# Substitutions in a nanobody against a gamma-butyrobetaine hydroxylase-like domain

The target was a gamma-butyrobetaine hydroxylase-like N-terminal domain-containing protein from Pseudomonadota.

Target sequence: MAGLNPGTPIPVEIKLHNKSRIVELAFENDERYELTYEFLRVFTPSAEARGHGAGQETLQVGKRDVEIVTIEPVGNYAIKPVFSDGHESGLYSWDILYTLCANRDALWQAYLDKLKAEGGSRDPSECRPEATKPPPSCGSGKR

Starting nanobody, numbered sequentially: QVQLQESGGGLVQPGGSLRLSCAASGTISAYDSLGWYRQAPGKERELVASIFGGTTRLYAESVEGRFTISRDNVKNTLYLQMNSLKPEDTAMYYCRDYDDDSWGQGTQVTVSS

The predicted pose of the binder on its target:
Amino acid sequence: MAGLNPGTPIPVEIKLHNKSRIVELAFENDERYELTYEFLRVFTPSAEARGHGAGQETLQVGKRDVEIVTIEPVGNYAIKPVFSDGHESGLYSWDILYTLCANRDALWQAYLDKLKAEGGSRDPSECRPEATKPPPSCGSGKR
Amino acid sequence: QVQLQESGGGLVQPGGSLRLSCAASGTISAYDSLGWYRQAPGKERELVASIFGGTTRLYAESVEGRFTISRDNVKNTLYLQMNSLKPEDTAMYYCRDYDDDSWGQGTQVTVSS
């Protein structure tokens, strides 16, 4: 059994597109999706980013240009991307990947709305060393 | 303990093909994660292609559409079919067993114009 939930489609192919910063995912049920590196980084399932429960997620900012350095397997049920900002604590199980893919547009829109509401930005300049008070999410979040 | 031995490297002209093999001497499960990496002189070792959990294939952008990873579970052998080779593919190629964190000794691929 792959993934955490029986019956969830598992990926059969993953392609990294570094120029466009897109991960292409093909699932065993013939569905195909594209997720940006930024999307994956923003919706990391790591405990640090998810905070203390539903509705407590830390708003991720400054991730527009994030790269994926490598991807490591975790057992036979998940992957661990290593991002260029040092974040590597997100374990993306097959069911998490499929859920992210299936809900991509709604999740992305909700993130953009939250950025606007909280005055955050996707731009790395928000996290530059000369910033007076950089947002908490500028780090890797892997502590 | 899995021991890994790569073979199939050599000298080839641009546009040519090679098939690399990685034979495992220990027990590996059909669900183990395996991969190919390469290292050119003066560069860091980089991922080329992997099979995760026996089912999911992952490819680096630089080799997409040109290289194909596969495995033969009866022979305990991982393969890398390399087509349309370029001088940039010149490197020492290593196989890796992620579950054992073991590496082979490497096989040299040289693509020379």

All structures and binding effects described here were predicted by computation, not measured in experiments.

## Tyrosine in place of Phe52, asparagine of Thr56, glutamate of Arg57 and isoleucine of Leu58

In the binder's CDR2, Phe52 lay against target Ile71, Glu72, Pro73 and Ile79. Thr56 touched target Pro11 and Ile14, Arg57 paired its backbone with target Val12 and Ile14, and Leu58 covered target Ile14 and Ile71.

Replacing all four was predicted to diminish binding sharply. Asn56 lost threonine's hydrogen bond to target Pro11, Ile58 lost target Ile71, and Glu57 brought a like charge near target Glu13. Any of these could have contributed.

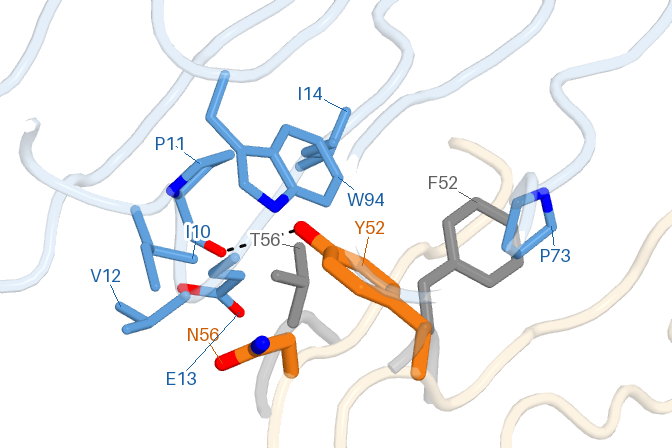
Tyrosine in place of Phe52 and asparagine in place of Thr56 (old side chains gray, new orange), with target Pro11, Ile14 and Trp94 in blue. Dashes in these pictures mark polar contacts in a single prediction; the discussion ignores those that don't recur across predictions.

## Isoleucine in place of Phe52

This variant changed only the starting design's ring beside target Ile71 and Pro73. It was expected to help binding and became the working design. Ile52 met target Pro73, Asn76 and Trp94, while binder Ser33 gained hydrogen bonds to target Gly75 and Asn76. The smaller side chain may have let the neighboring loop settle closer.

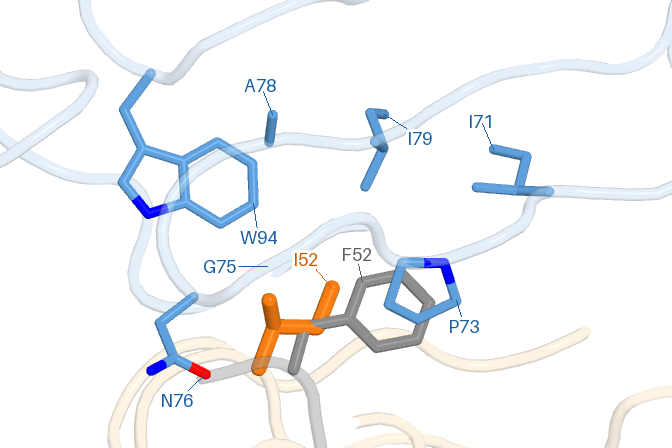
Isoleucine in place of Phe52, with target Pro73, Asn76 and Trp94.

## Alanine in place of Leu58

Binder Leu58 rested on target Ile14 and Ile71. Shortening it was predicted to diminish binding. Alanine scarcely reached either residue, probably leaving this hydrophobic patch poorly covered.

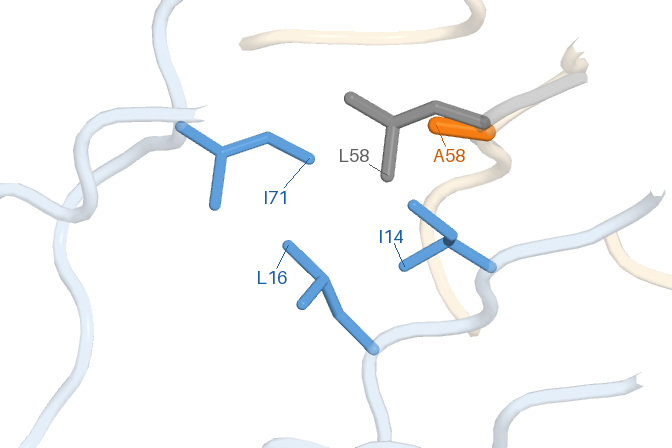
Alanine in place of Leu58, with target Ile14, Leu16 and Ile71.

## Phenylalanine in place of Tyr31, arginine of Ile52, isoleucine of Leu58 and threonine of Asp99

Binder Tyr31 (CDR1) hydrogen-bonded through its backbone to target Asn76, which binder Asp99 (CDR3) grazed. Ile52 and Leu58 held their hydrophobic patches.

The combination was expected to hurt binding badly. No reliable bound arrangement emerged, so contacts could not explain the result, although burying a charge at position 52 could have been costly.

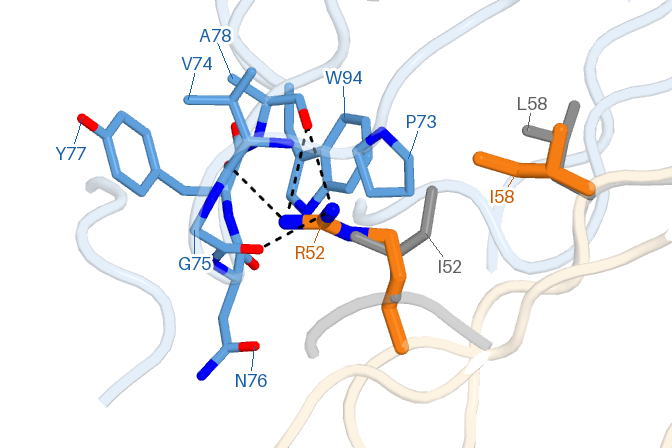
Arginine in place of Ile52 and isoleucine in place of Leu58, with target Pro73, Asn76 and Trp94.

## Tryptophan in place of Arg57

Binder Arg57 paired with the target strand at Val12 and Ile14. Tryptophan here was predicted to diminish binding. Its own backbone bonds survived, but binder Tyr59 lost those to target Ile14 and Leu16, suggesting that the bulky ring disturbed the pairing farther along.

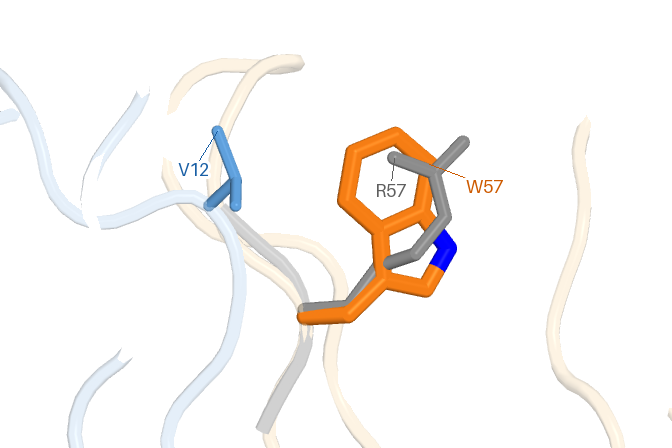
Tryptophan in place of Arg57, with target Val12.

## Tyrosine in place of Asp32 and arginine of Thr55

Asp32 in CDR1 only brushed target Asn76, as Thr55 in CDR2 did target Ile10 and Val12. Predicted to boost binding, both substitutions entered the working design. Tyr32 remained peripheral, whereas Arg55 lay along target Ile10 and formed a salt bridge with target Glu28. That offered a plausible explanation, though neither substitution was tested alone.

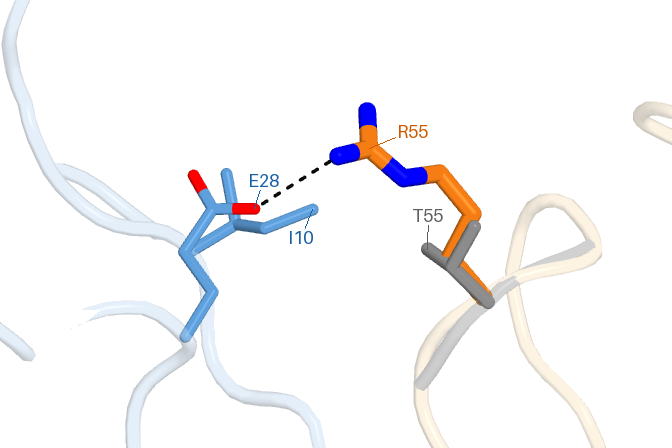
Arginine in place of Thr55, with target Ile10 and Glu28.

## Glutamate in place of Tyr31, leucine of Tyr32, histidine of Ser33 and isoleucine of Arg57

Binder Tyr31 and Tyr32 skimmed target Asn76, Ser33 hydrogen-bonded to it, and Arg57 paired with the target strand. This set was expected to hurt binding greatly. His33 lacked serine's bond to Asn76, and binder Tyr59 lost its backbone bond to target Leu16, so two regions may have loosened together.

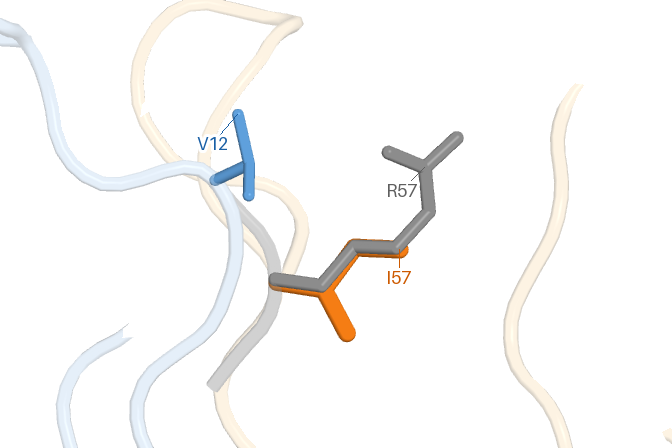
Isoleucine in place of Arg57, with target Val12.

## Lysine in place of Ser33 and arginine of Gly53

Binder Ser33 bonded to target Gly75 and Asn76, while Gly53 in CDR2 hardly reached the latter. The pair was predicted to diminish binding severely. Arg53 gained a hydrogen bond to target Tyr77, but Lys33 made none to Asn76. Two long, positive side chains may have crowded this target loop.

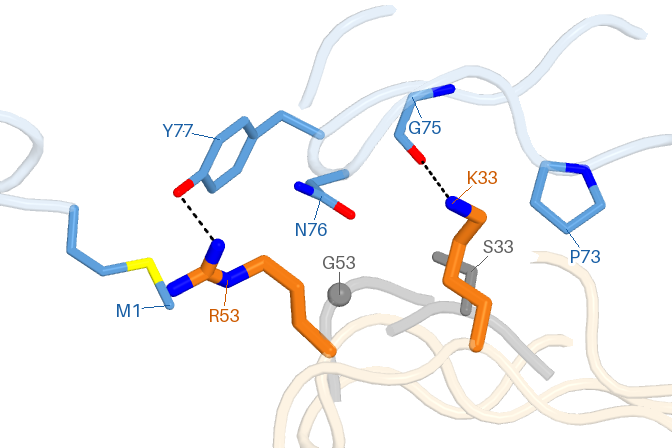
Lysine in place of Ser33 and arginine in place of Gly53, with target Gly75, Asn76 and Tyr77.

## Tryptophan in place of Leu58

Binder Leu58 spanned target Ile14 and Ile71. Enlarging it was expected to hurt binding badly. Tryptophan kept both contacts and added target Leu16, so the contacts did not explain the decline. Perhaps the ring was too large to fit comfortably.

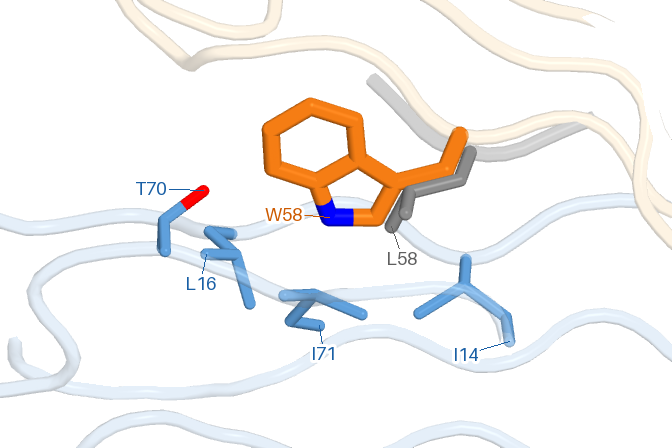
Tryptophan in place of Leu58, with target Ile14, Leu16 and Ile71.

## Aspartate in place of Tyr31, proline of Gly54, phenylalanine of Tyr59 and threonine of Asp100

Binder Tyr31 grazed target Asn76, and Gly54 (CDR2) and Asp100 (CDR3) had no steady partner. Tyr59 (CDR2) touched target Glu13 and Lys15 and paired with the target backbone at Ile14 and Leu16.

Together the substitutions were predicted to boost binding, and all joined the working design. The backbone of Asp31 bonded to target Asn76, and Pro54 met target Tyr77. Phe59 preserved tyrosine's contacts, while Thr100 still had no steady partner. Proline may also have stiffened CDR2, but individual contributions could not be separated.

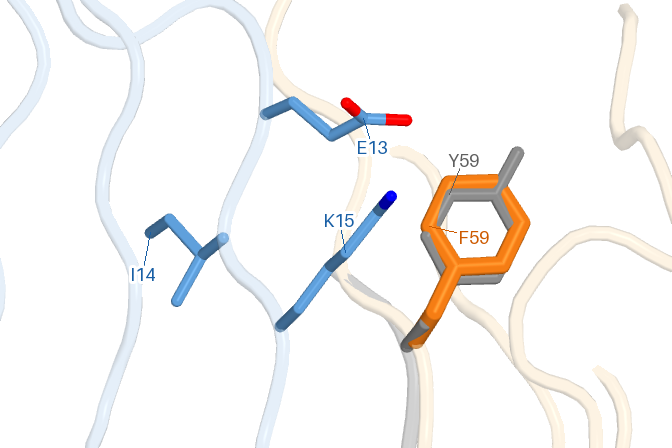
Phenylalanine in place of Tyr59, with target Glu13, Ile14 and Lys15.

## Leucine in place of Ile52

Binder Ile52 nestled among target Pro73, Asn76 and Trp94. Its isomer was expected to hurt binding. Leucine lost contact with Asn76, and binder Ser33 lost its hydrogen bond there, suggesting that the position of the branch mattered.

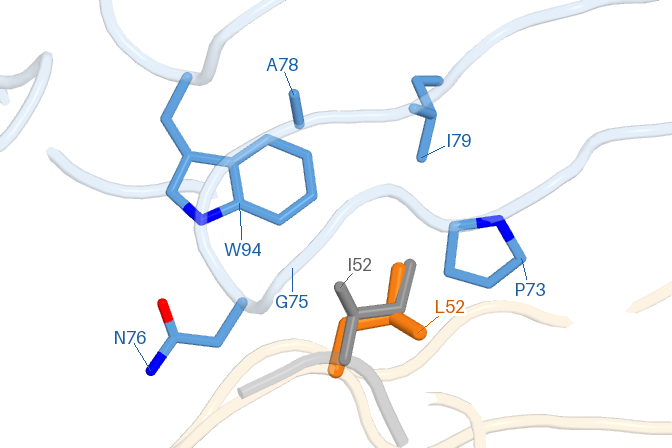
Leucine in place of Ile52, with target Pro73, Asn76 and Trp94.

## Glutamate in place of Asp31 and asparagine of Tyr98

Binder Asp31 bonded through its backbone to target Asn76, and Tyr98 in CDR3 leaned on target Pro73. The variant was predicted to diminish binding. Both new residues kept those partners, but binder Ser33 lost its bond to Asn76, possibly displaced by the longer glutamate.

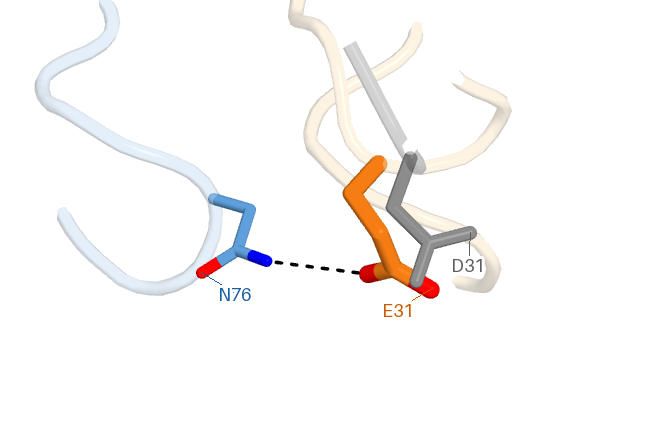
Glutamate in place of Asp31, with target Asn76.

## Tyrosine in place of Leu58

Binder Leu58 still covered target Ile14 and Ile71. Tyrosine was expected to hurt binding. It reached target Leu16 and new contacts appeared elsewhere, but binder Phe59 lost its backbone pairing. The ring may have wedged the strands apart.

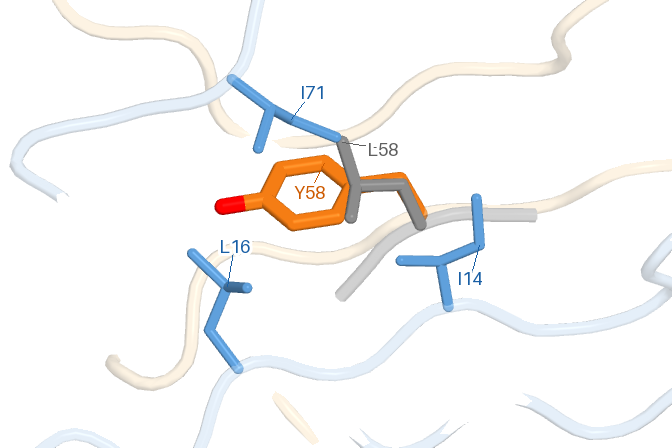
Tyrosine in place of Leu58, with target Ile14, Leu16 and Ile71.

## Methionine in place of Thr56 and alanine of Phe59

Binder Thr56 hydrogen-bonded to the backbone of target Pro11, and Phe59 lay across target Glu13 and Lys15. Changing both was predicted to diminish binding steeply. Methionine lacked the hydroxyl for that bond, and alanine kept only the backbone pairing. Either loss could have mattered.

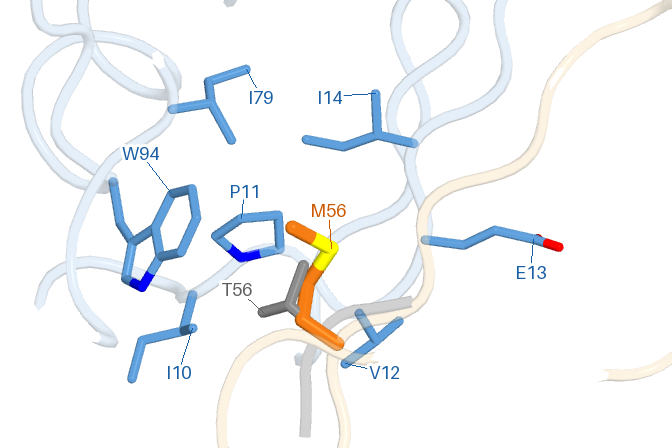
Methionine in place of Thr56, with target Pro11, Ile14 and Trp94.

## Asparagine in place of Asp31, leucine of Ile52, arginine of Thr56 and histidine of Tyr98

Binder Asp31, Ile52 and Tyr98 engaged the target around Pro73 and Asn76, while Thr56 sat among target Pro11, Ile14 and Trp94. This variant was expected to hurt binding severely. It could not be placed reliably on the target, leaving the cause uncertain, though Leu52 had already been unfavorable alone.

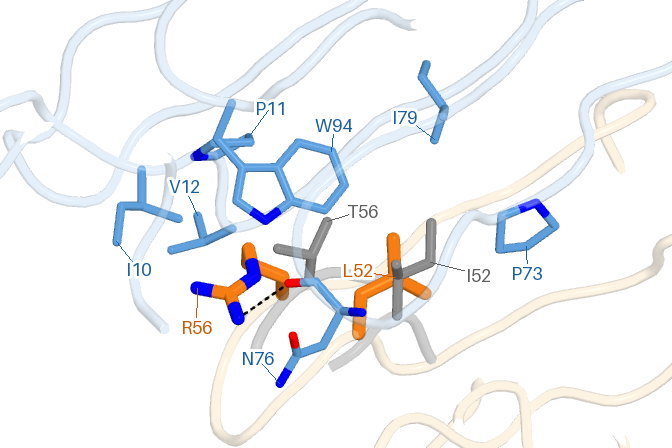
Arginine in place of Thr56 and leucine in place of Ile52, with target Pro11, Pro73 and Trp94.

## Leucine in place of Ser33 and tryptophan of Phe59

Binder Ser33 bonded to target Gly75 and Asn76, and Phe59 covered target Glu13 and Lys15. These substitutions were predicted to diminish binding greatly. Leucine could not reproduce serine's hydrogen bonds, binder Asp31 lost its bond to Asn76, and Trp59 lost Glu13. A weaker hold on the target loop was one likely contributor.

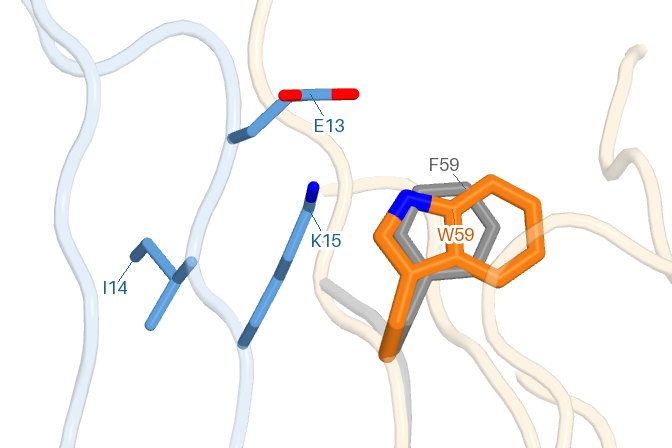
Tryptophan in place of Phe59, with target Glu13, Ile14 and Lys15.

## Asparagine in place of Tyr32 and tyrosine of Leu58

Binder Tyr32 brushed target Asn76, and Leu58 contacted target Ile14 and Ile71. The pair was expected to hurt binding. Asn32 had no steady partner, and binder Phe59 again lost its backbone bond to target Ile14, consistent with crowding by Tyr58.

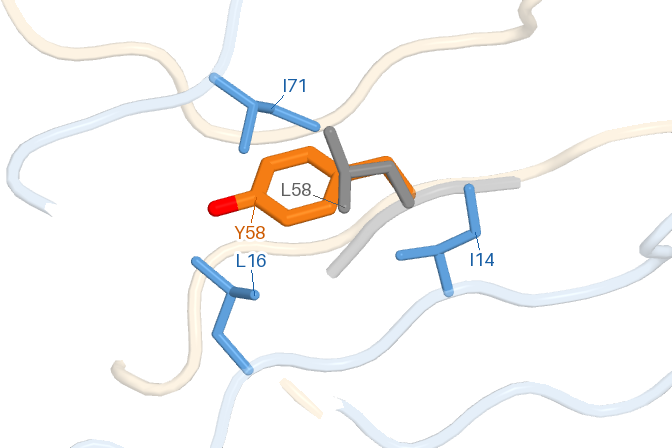
Tyrosine in place of Leu58, with target Ile14, Leu16 and Ile71.

## The resulting design

The best design carried Asp31, Tyr32, Ile52, Pro54, Arg55, Phe59 and Thr100, which together were predicted to boost binding greatly over the start.

Final sequence: QVQLQESGGGLVQPGGSLRLSCAASGTISADYSLGWYRQAPGKERELVASIIGPRTRLFAESVEGRFTISRDNVKNTLYLQMNSLKPEDTAMYYCRDYDTDSWGQGTQVTVSS

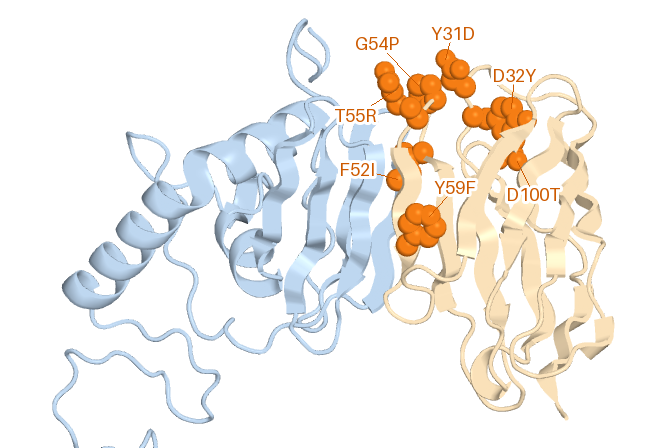
The final complex, with the target pale blue, the binder pale orange and side chains differing from the start as orange spheres.

The predictions favored a CDR2 whose backbone, at positions 57 and 59, paired with the target strand from Val12 to Leu16. Hydrophobic side chains needed a close fit: isoleucine at binder position 52 against target Pro73 and Trp94, and leucine at 58 against target Ile14 and Ile71. Binder Glu61, Arg96 and Tyr98 extended the interface to target His17, Glu72 and Pro73, respectively.

Less directly, combined substitutions supported small hydroxyl-bearing residues at binder positions 33 and 56, arginine at 55 near target Glu28, proline at 54 and a phenyl ring at 59. The predictions disfavored alanine or aromatic rings at 58, tryptophan at 57 and leucine at 52, as well as extra contacts gained at the expense of strand pairing or of Ser33's hydrogen bond to target Asn76.